# Designing a minibinder for a putative lactoylglutathione lyase

The target is a putative lactoylglutathione lyase from Bdellovibrio.

Target sequence: MSLLITSITINTSHLQGMLGFYRIIGFQFTASKVDKGSEVHRAVHNGVEFSLYSIQNPQRSQIPSLQLGFQITDLEKTVQELVKIPGAMCILDPTDMPDGKKAIVLDPDGHSIELCEL

Starting binder: EEVIEFPSDGGYRISRRNFRRIVRKFAKKLGIDEKEAEKLLREAFKNSSSSRDFIRFIQSVLFQ

Structure prediction before any mutation:
């Protein structure tokens, strides 16, 4: 029996910042239009679709509840580039831990993103 | 550089540069000076039992 995550979709009012953020992490996005001219950007990595949908007029009343983790290479360089994205920030710096080097950053929507280098 | 660790999860750190950057964002968001923002952040760190608690506090200020 196997279970696979096949897709993750985030609606965002910070599309350009989110695109930049996740490109630095390693996603390659392709843009397409959906009904009524809305924009969606899709990346497929290891069989998983990661999509960013542009929304208008954010309903900003809630702390972001989604947290994502990514295994990457060259954690310190990646974090240095991520913090250049407007709205992104590093909260917990790259730190050597028993199970790998790790850091925690916030994306432009405020999602907590754990980055790990083995 | 200054290292701030959370005992319960054993190793996460905040550098002096990142701490100051968070302070500036707090000050701007809350409309207070950086000295008062730093005081709030240090109190939140002191009262947090884990890095998760601290991150949730930061999110609640900056993204609410």
């Amino acid at each position: 029996m196997s279970l696979l995550i096949t897709s993750i979709t985030i609606n965002t009012s910070h599309l350009q910042g989110m695109l930049g953020f996740y490109r630095i992490i390693g996603f390659q996005f392709t843009a397409s239009k959906v009904d009524k001219g809305s924009e969606v950007h899709r990346a497929v990595h290891n069989g998983v679709e990661f999509s960013l949908y542009s929304i208008q007029n954010p309903q900003r009343s809630q702390i972001p509840s989604l947290q994502l983790g990514f295994q990457i290479t060259d954690l310190e360089k990646t974090v240095q580039e991520l913090v250049k994205i407007p709205g992104a920030m590093c909260i917990l710096d790259p730190t050597d831990m028993p199970d790998g080097k790790k850091a925690i950053v916030l994306d432009p929507d405020g999602h907590s993103i754990e980055l790990c280098e083995l | 550089e200054e290292v701030i660790e959370f005992p319960s999860d054993g190793g996460y750190r905040i550098s002096r540069r990142n701490f100051r950057r968070i302070v500036r964002k707090f000050a701007k968001k809350l409309g207070i000076d950086e000295k008062e923002a730093e005081k709030l952040l240090r109190e939140a760190f002191k009262n947090s039992s884990s890095s998760r608690d601290f991150i949730r506090f930061i999110q609640s200020v900056l993204f609410q």

All structures and binding outcomes here are computed predictions, not laboratory measurements.

## Strand 2 and the helices

Step 1. What does Tyr12Ala do in the binder's strand 2?

Prediction: It ranks about level with the reference (the best design so far, here the starting binder). Tyr12 lies against target Leu92, Met97 and Ile104 and hydrogen-bonds to Glu114, whereas alanine only grazes the first two. New contacts elsewhere, including binder Phe6 with target Leu92, may compensate.

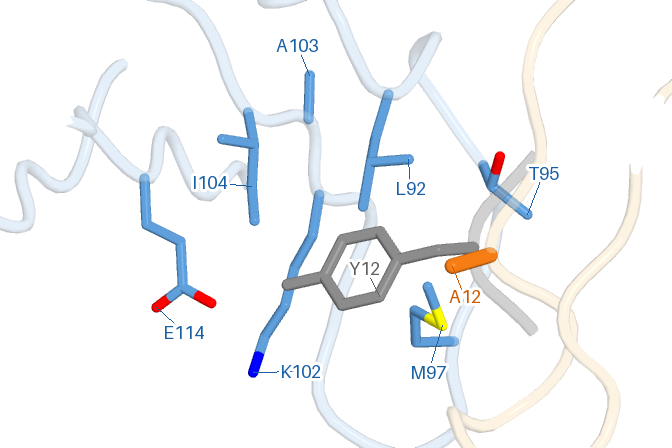
Tyr12Ala near target Leu92, Met97, Ile104 and Glu114, with the old side chain gray, the new one orange and target residues blue. Only one of the repeated predictions is pictured each time, with dashes for its possible hydrogen bonds; only those that persist from model to model count as bonds in the text.

Step 2. How does Ile22Phe fare in helix 1?

Prediction: It ranks worse. Both side chains meet target Met89 and Ile91, but binder Ile55 loses target Leu92 and binder Ile58 loses target Ile91. The larger ring may hold helix 3 away.

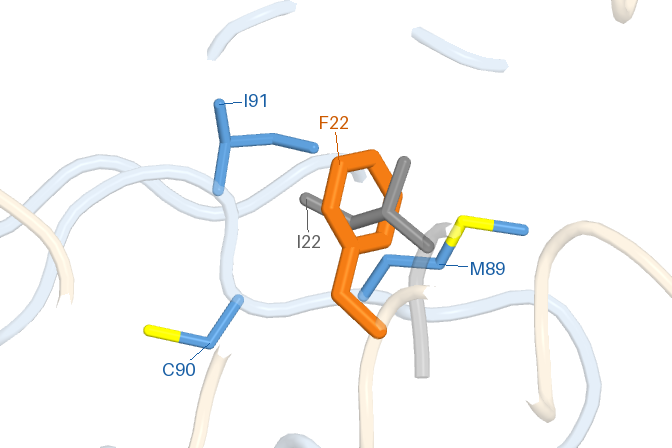
Ile22Phe beside target Met89, Cys90 and Ile91.

Step 3. What follows from Gln59Met in helix 3?

Prediction: A large loss is predicted. Gln59 touches target Ile63 and Leu106 and hydrogen-bonds to the backbone of Gly110. Methionine's side chain cannot donate that bond, which may be why the variant has no reliable placement.

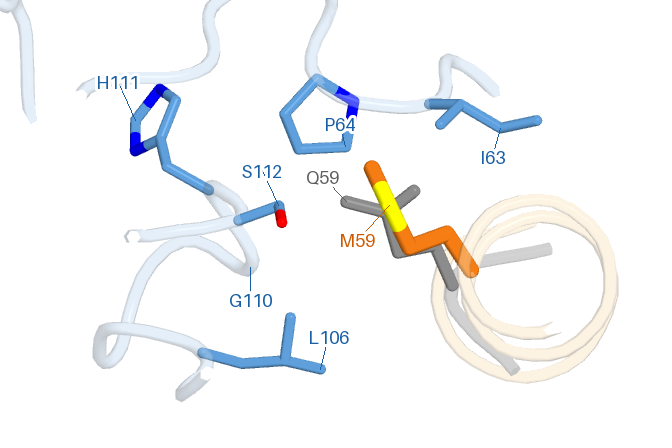
Gln59Met with target Ile63, Leu106 and Gly110.

Step 4. What if Arg13His and Ile14Arg in strand 2 accompany Gln59Tyr?

Prediction: The trio ranks far worse, and its binding position is uncertain. It replaces the glutamine amide, alters a residue paired with target Asp93, and puts a charge where Ile14 met target Leu92. No single mutation can be blamed.

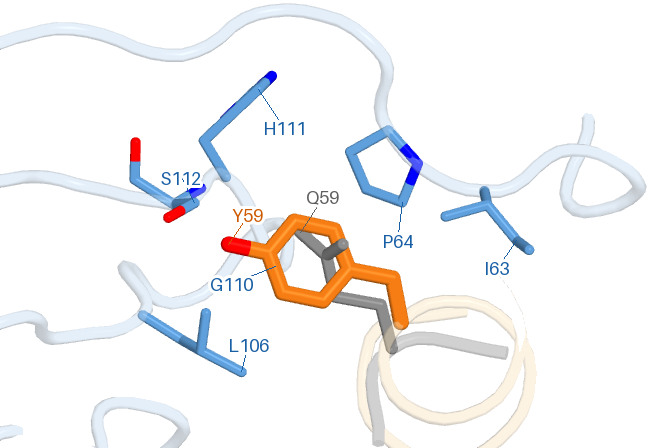
Gln59Tyr, laid onto the earlier design's pose, near target Ile63, Leu106 and Gly110.

Step 5. How does helix 3 respond to Ile55Phe?

Prediction: The design ranks far worse. Ile55 rests on target Leu92 and Ile104, while the variant cannot be placed with confidence. Both side chains are hydrophobic, so size or shape is the likely problem.

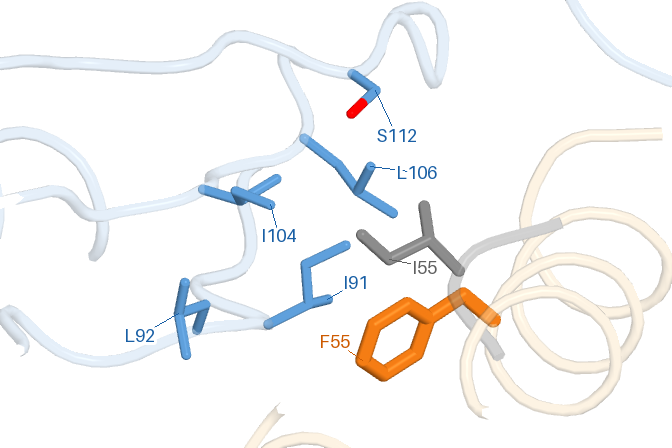
Ile55Phe with target Ile91, Leu92 and Ile104.

Step 6. What comes of combining Phe6Tyr in a loop, Tyr12Phe in strand 2 and Leu62Phe in helix 3?

Prediction: Together they bring a large predicted loss. Position 6 gives up its faint touch on target Leu92, Phe12 retains only Leu92, and Phe62 still meets target Met89. Binder Ile14 and Ile22 also lose hydrophobic contacts, suggesting a shifted fit whose cause is not isolated.

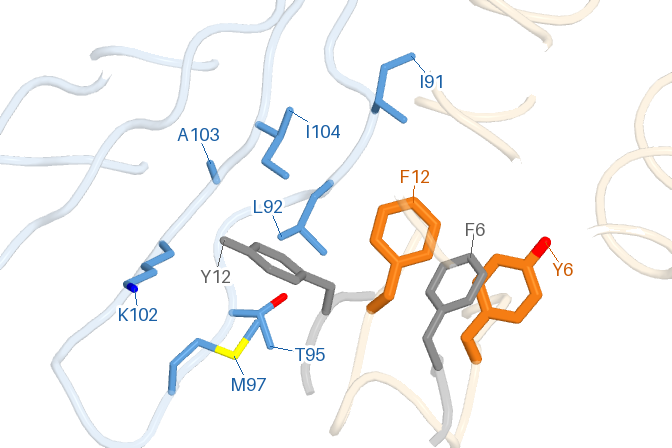
Tyr12Phe and Phe6Tyr near target Leu92, Met97 and Ile104.

Step 7. Where does Lys25Ile in helix 1 rank?

Prediction: It comes out about even. Either residue contacts target Met89, so the carbon stretch of lysine may already supply what isoleucine offers.

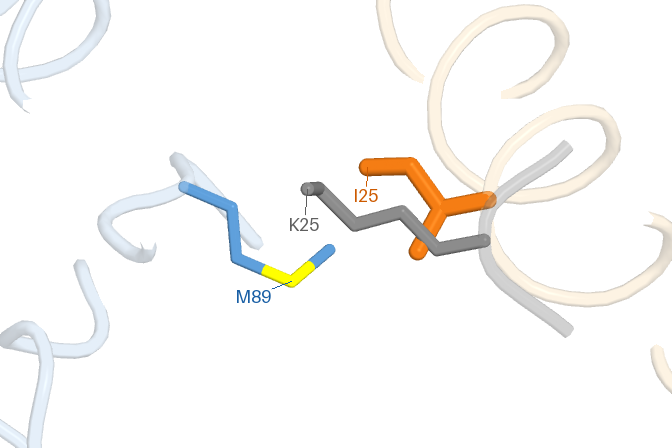
Lys25Ile beside target Met89.

## Around strand 2 and along helix 3

Step 8. What does Gly11Pro do in the loop before strand 2?

Prediction: It ranks better and is carried forward in a new reference. Like glycine, proline only brushes target Thr95 and Met97. Nearby, binder Arg13 gains hydrogen bonds to target Pro94 and Thr95, although Tyr12 loses target Ile104 and Glu114. Proline restricts the backbone and may steady the strand for pairing.

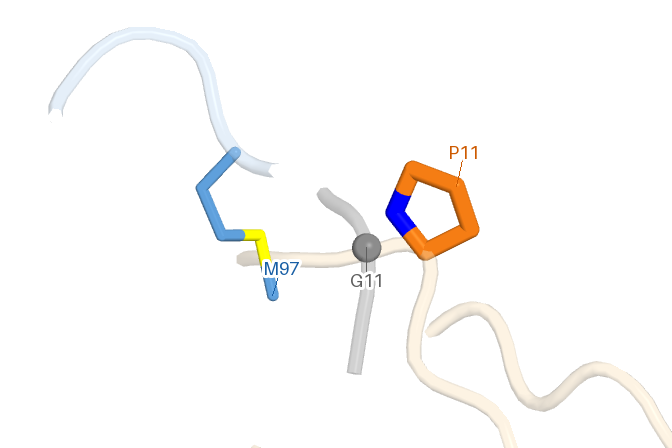
Gly11Pro beside target Met97.

Step 9. What is the effect of Arg52Met in helix 3?

Prediction: The ranking hardly moves. Arg52 has no consistent target partner and methionine merely skims target Gln67, suggesting a peripheral position.

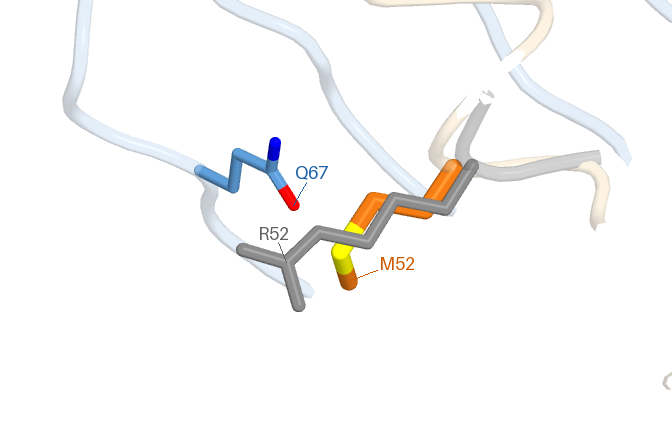
Arg52Met near target Gln67.

Step 10. How does Ile14Phe fare in strand 2?

Prediction: This is a predicted loss. Isoleucine contacts target Leu92, while phenylalanine meets Ile91 instead. The ring may not fit the space that the branched side chain occupies.

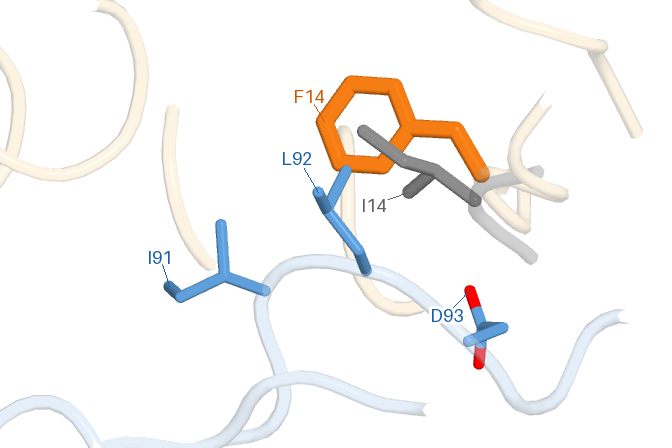
Ile14Phe with target Ile91, Leu92 and Asp93.

Step 11. What happens with Arg56Gln in helix 3?

Prediction: It ranks about the same. In this reference, Arg56 leans on target Ile63 and hydrogen-bonds to the backbone of Pro64. Glutamine gives up both, while binder Phe63 gains a backbone hydrogen bond with target Gln62.

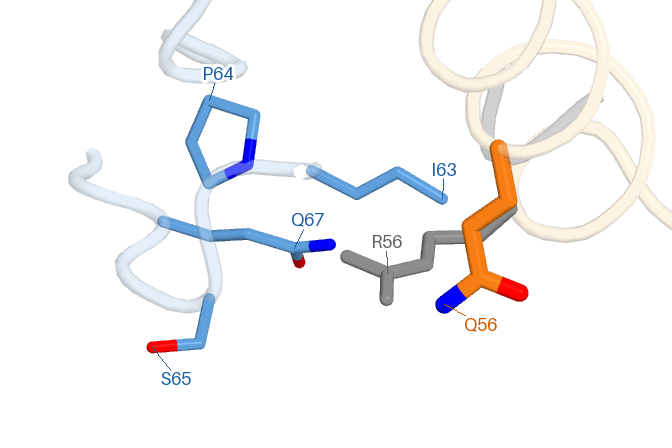
Arg56Gln near target Ile63, Pro64 and Gln67.

Step 12. And Arg56Ser at the same position?

Prediction: Again the ranking is essentially unchanged. Serine makes no lasting target contact and nothing is gained elsewhere, so the arginine's contacts appear dispensable.

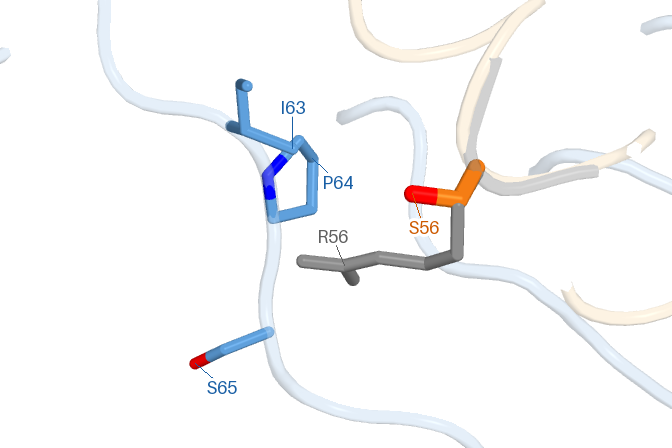
Arg56Ser near target Ile63, Pro64 and Ser65.

## The strand pairing at target Asp93

Step 13. What do Tyr12Ala and Arg13Lys do together with Gln64Ser at the binder's C-terminus?

Prediction: They rank worse. Ala12 loses target Met97. Lys13 keeps its backbone bonds to target Asp93 and Thr95 but lacks arginine's bond to Pro94, and position 64 remains marginal. The strand's losses may add up, though these mutations are not separated on this reference.

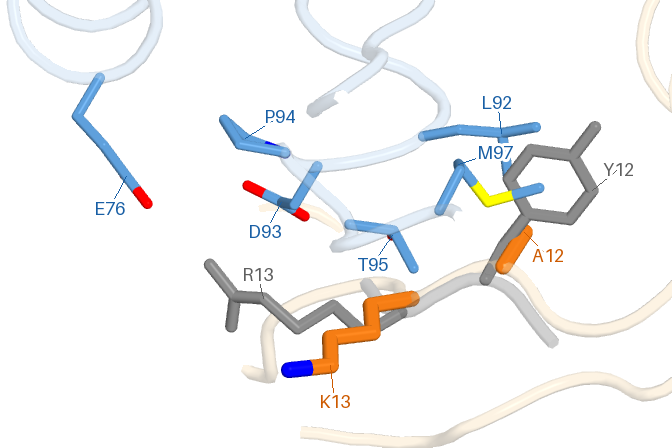
Arg13Lys and Tyr12Ala with target Asp93, Pro94, Thr95 and Met97.

Step 14. What about Tyr12Phe and Arg13Met, with Ser15Gln in the following loop?

Prediction: Neither a clear gain nor a clear loss results. The bond to target Pro94 disappears here too, but the backbone bonds to Asp93 and Thr95 persist. Phe12 holds target Leu92 and Met97 and adds Ile104, and Gln15 settles against target Asp93, possibly offsetting that loss.

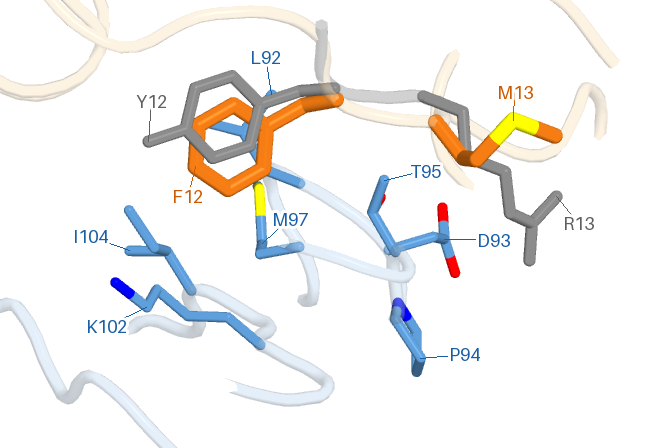
Arg13Met and Tyr12Phe with target Leu92, Asp93, Met97 and Ile104.

Step 15. How does strand 2 respond to Ile14Asp?

Prediction: The predicted loss is large, and no dependable binding position emerges. Aspartate puts a charge where isoleucine met target Leu92, close to the target's acidic Asp93. Burying that charge is probably costly.

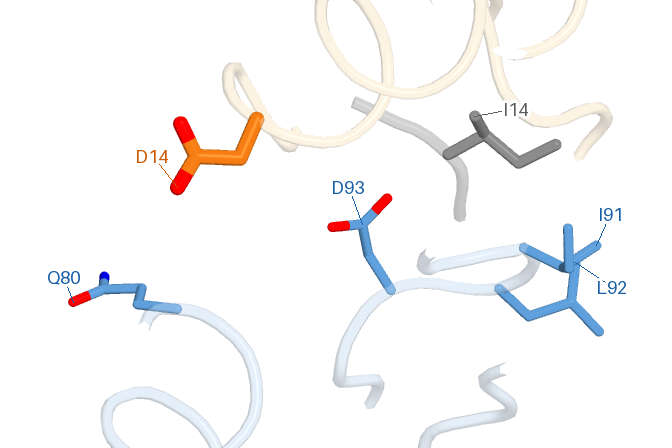
Ile14Asp, laid onto the earlier design's pose, near target Ile91, Leu92 and Asp93.

Step 16. What results from Arg13His, Ser15Met and Lys25Met?

Prediction: This combination ranks far worse. In the reference, the first two positions bond to target Asp93 and the third touches target Met89. The variant's placement is too uncertain for contacts to explain the loss. Arg13His also appears in step 4, but never alone.

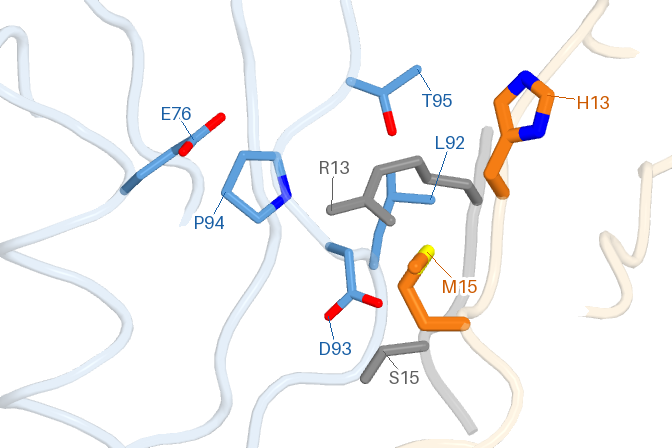
Arg13His and Ser15Met near target Asp93, Pro94 and Thr95.

## The helices facing target Cys90 and Ile91

Step 17. What does Asn18His do in helix 1?

Prediction: It brings a predicted gain and joins Pro11 in the reference. Histidine preserves the contact with target Cys90 and the hydrogen bond to Asp93, and now also lies against Asp93. A polar ring may cover this spot more fully, although binder Ile55 loses target Leu92.

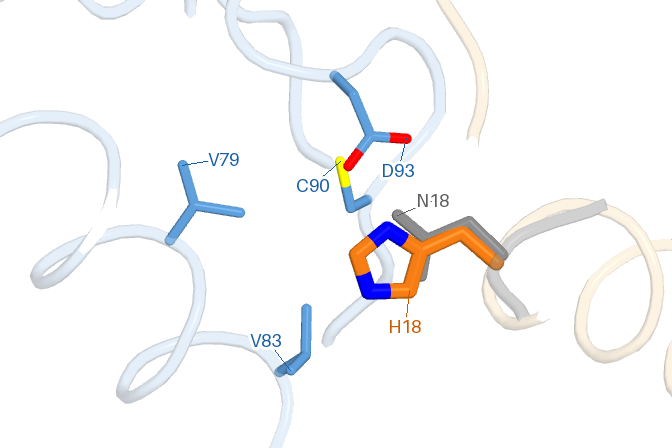
Asn18His with target Val79, Val83, Cys90 and Asp93.

Step 18. How does Phe26Val in helix 1 fare with Ile55Val and Ile58Val in helix 3?

Prediction: The set ranks better, and all three are kept. Position 26 has no regular target contact either way. Val55 retains target Ile104 and adds Ile91, which Val58 still touches. Binder Arg13 gains a salt bridge with target Glu76, while Phe6 and Tyr12 gain target Leu92 and Lys102, respectively. Smaller side chains may let the binder seat more closely, but the credit belongs to the group.

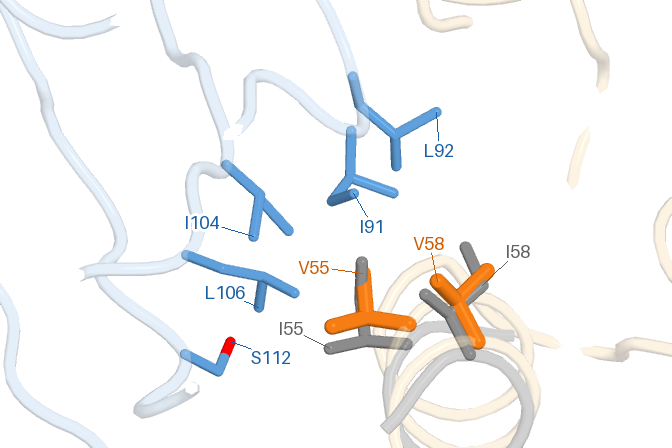
Ile55Val and Ile58Val with target Ile91, Leu92 and Ile104.

## The whole interface

The best design carries Gly11Pro, Asn18His, Phe26Val, Ile55Val and Ile58Val. It ranks far better than the start, with a confidently predicted interface.

Final binder: EEVIEFPSDGPYRISRRHFRRIVRKVAKKLGIDEKEAEKLLREAFKNSSSSRDFVRFVQSVLFQ

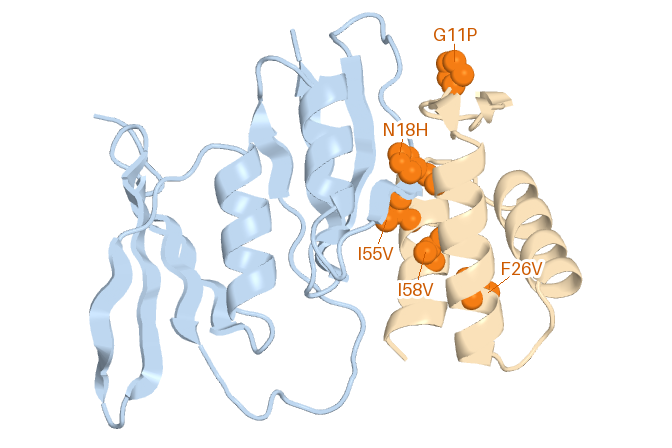
The final complex, with the target pale blue, the binder pale orange and side chains that differ from the start as orange spheres.

The predictions favor a binder whose backbone at positions 13 and 15 hydrogen-bonds to target Asp93, with proline at 11 and histidine at 18. Arginine at 13 adds polar contacts, though methionine is tolerated in one combination. An aromatic residue at 12 can cover target Leu92 and Met97, yet alanine there is neutral in the starting design.

Against the target's hydrophobic Met89, Ile91, Leu92 and Ile104, the predictions favor compact, branched side chains: isoleucine at binder positions 14 and 22, and valine at 55 and 58 together with valine at 26. They also favor glutamine at 59, which bonds to the backbone of target Gly110. Binder positions 25, 52 and 56 tolerate the single mutations tried. The changes to avoid, by these predictions, are phenylalanine at 14, 22 or 55, a negative charge at 14, and removal of the amide at 59.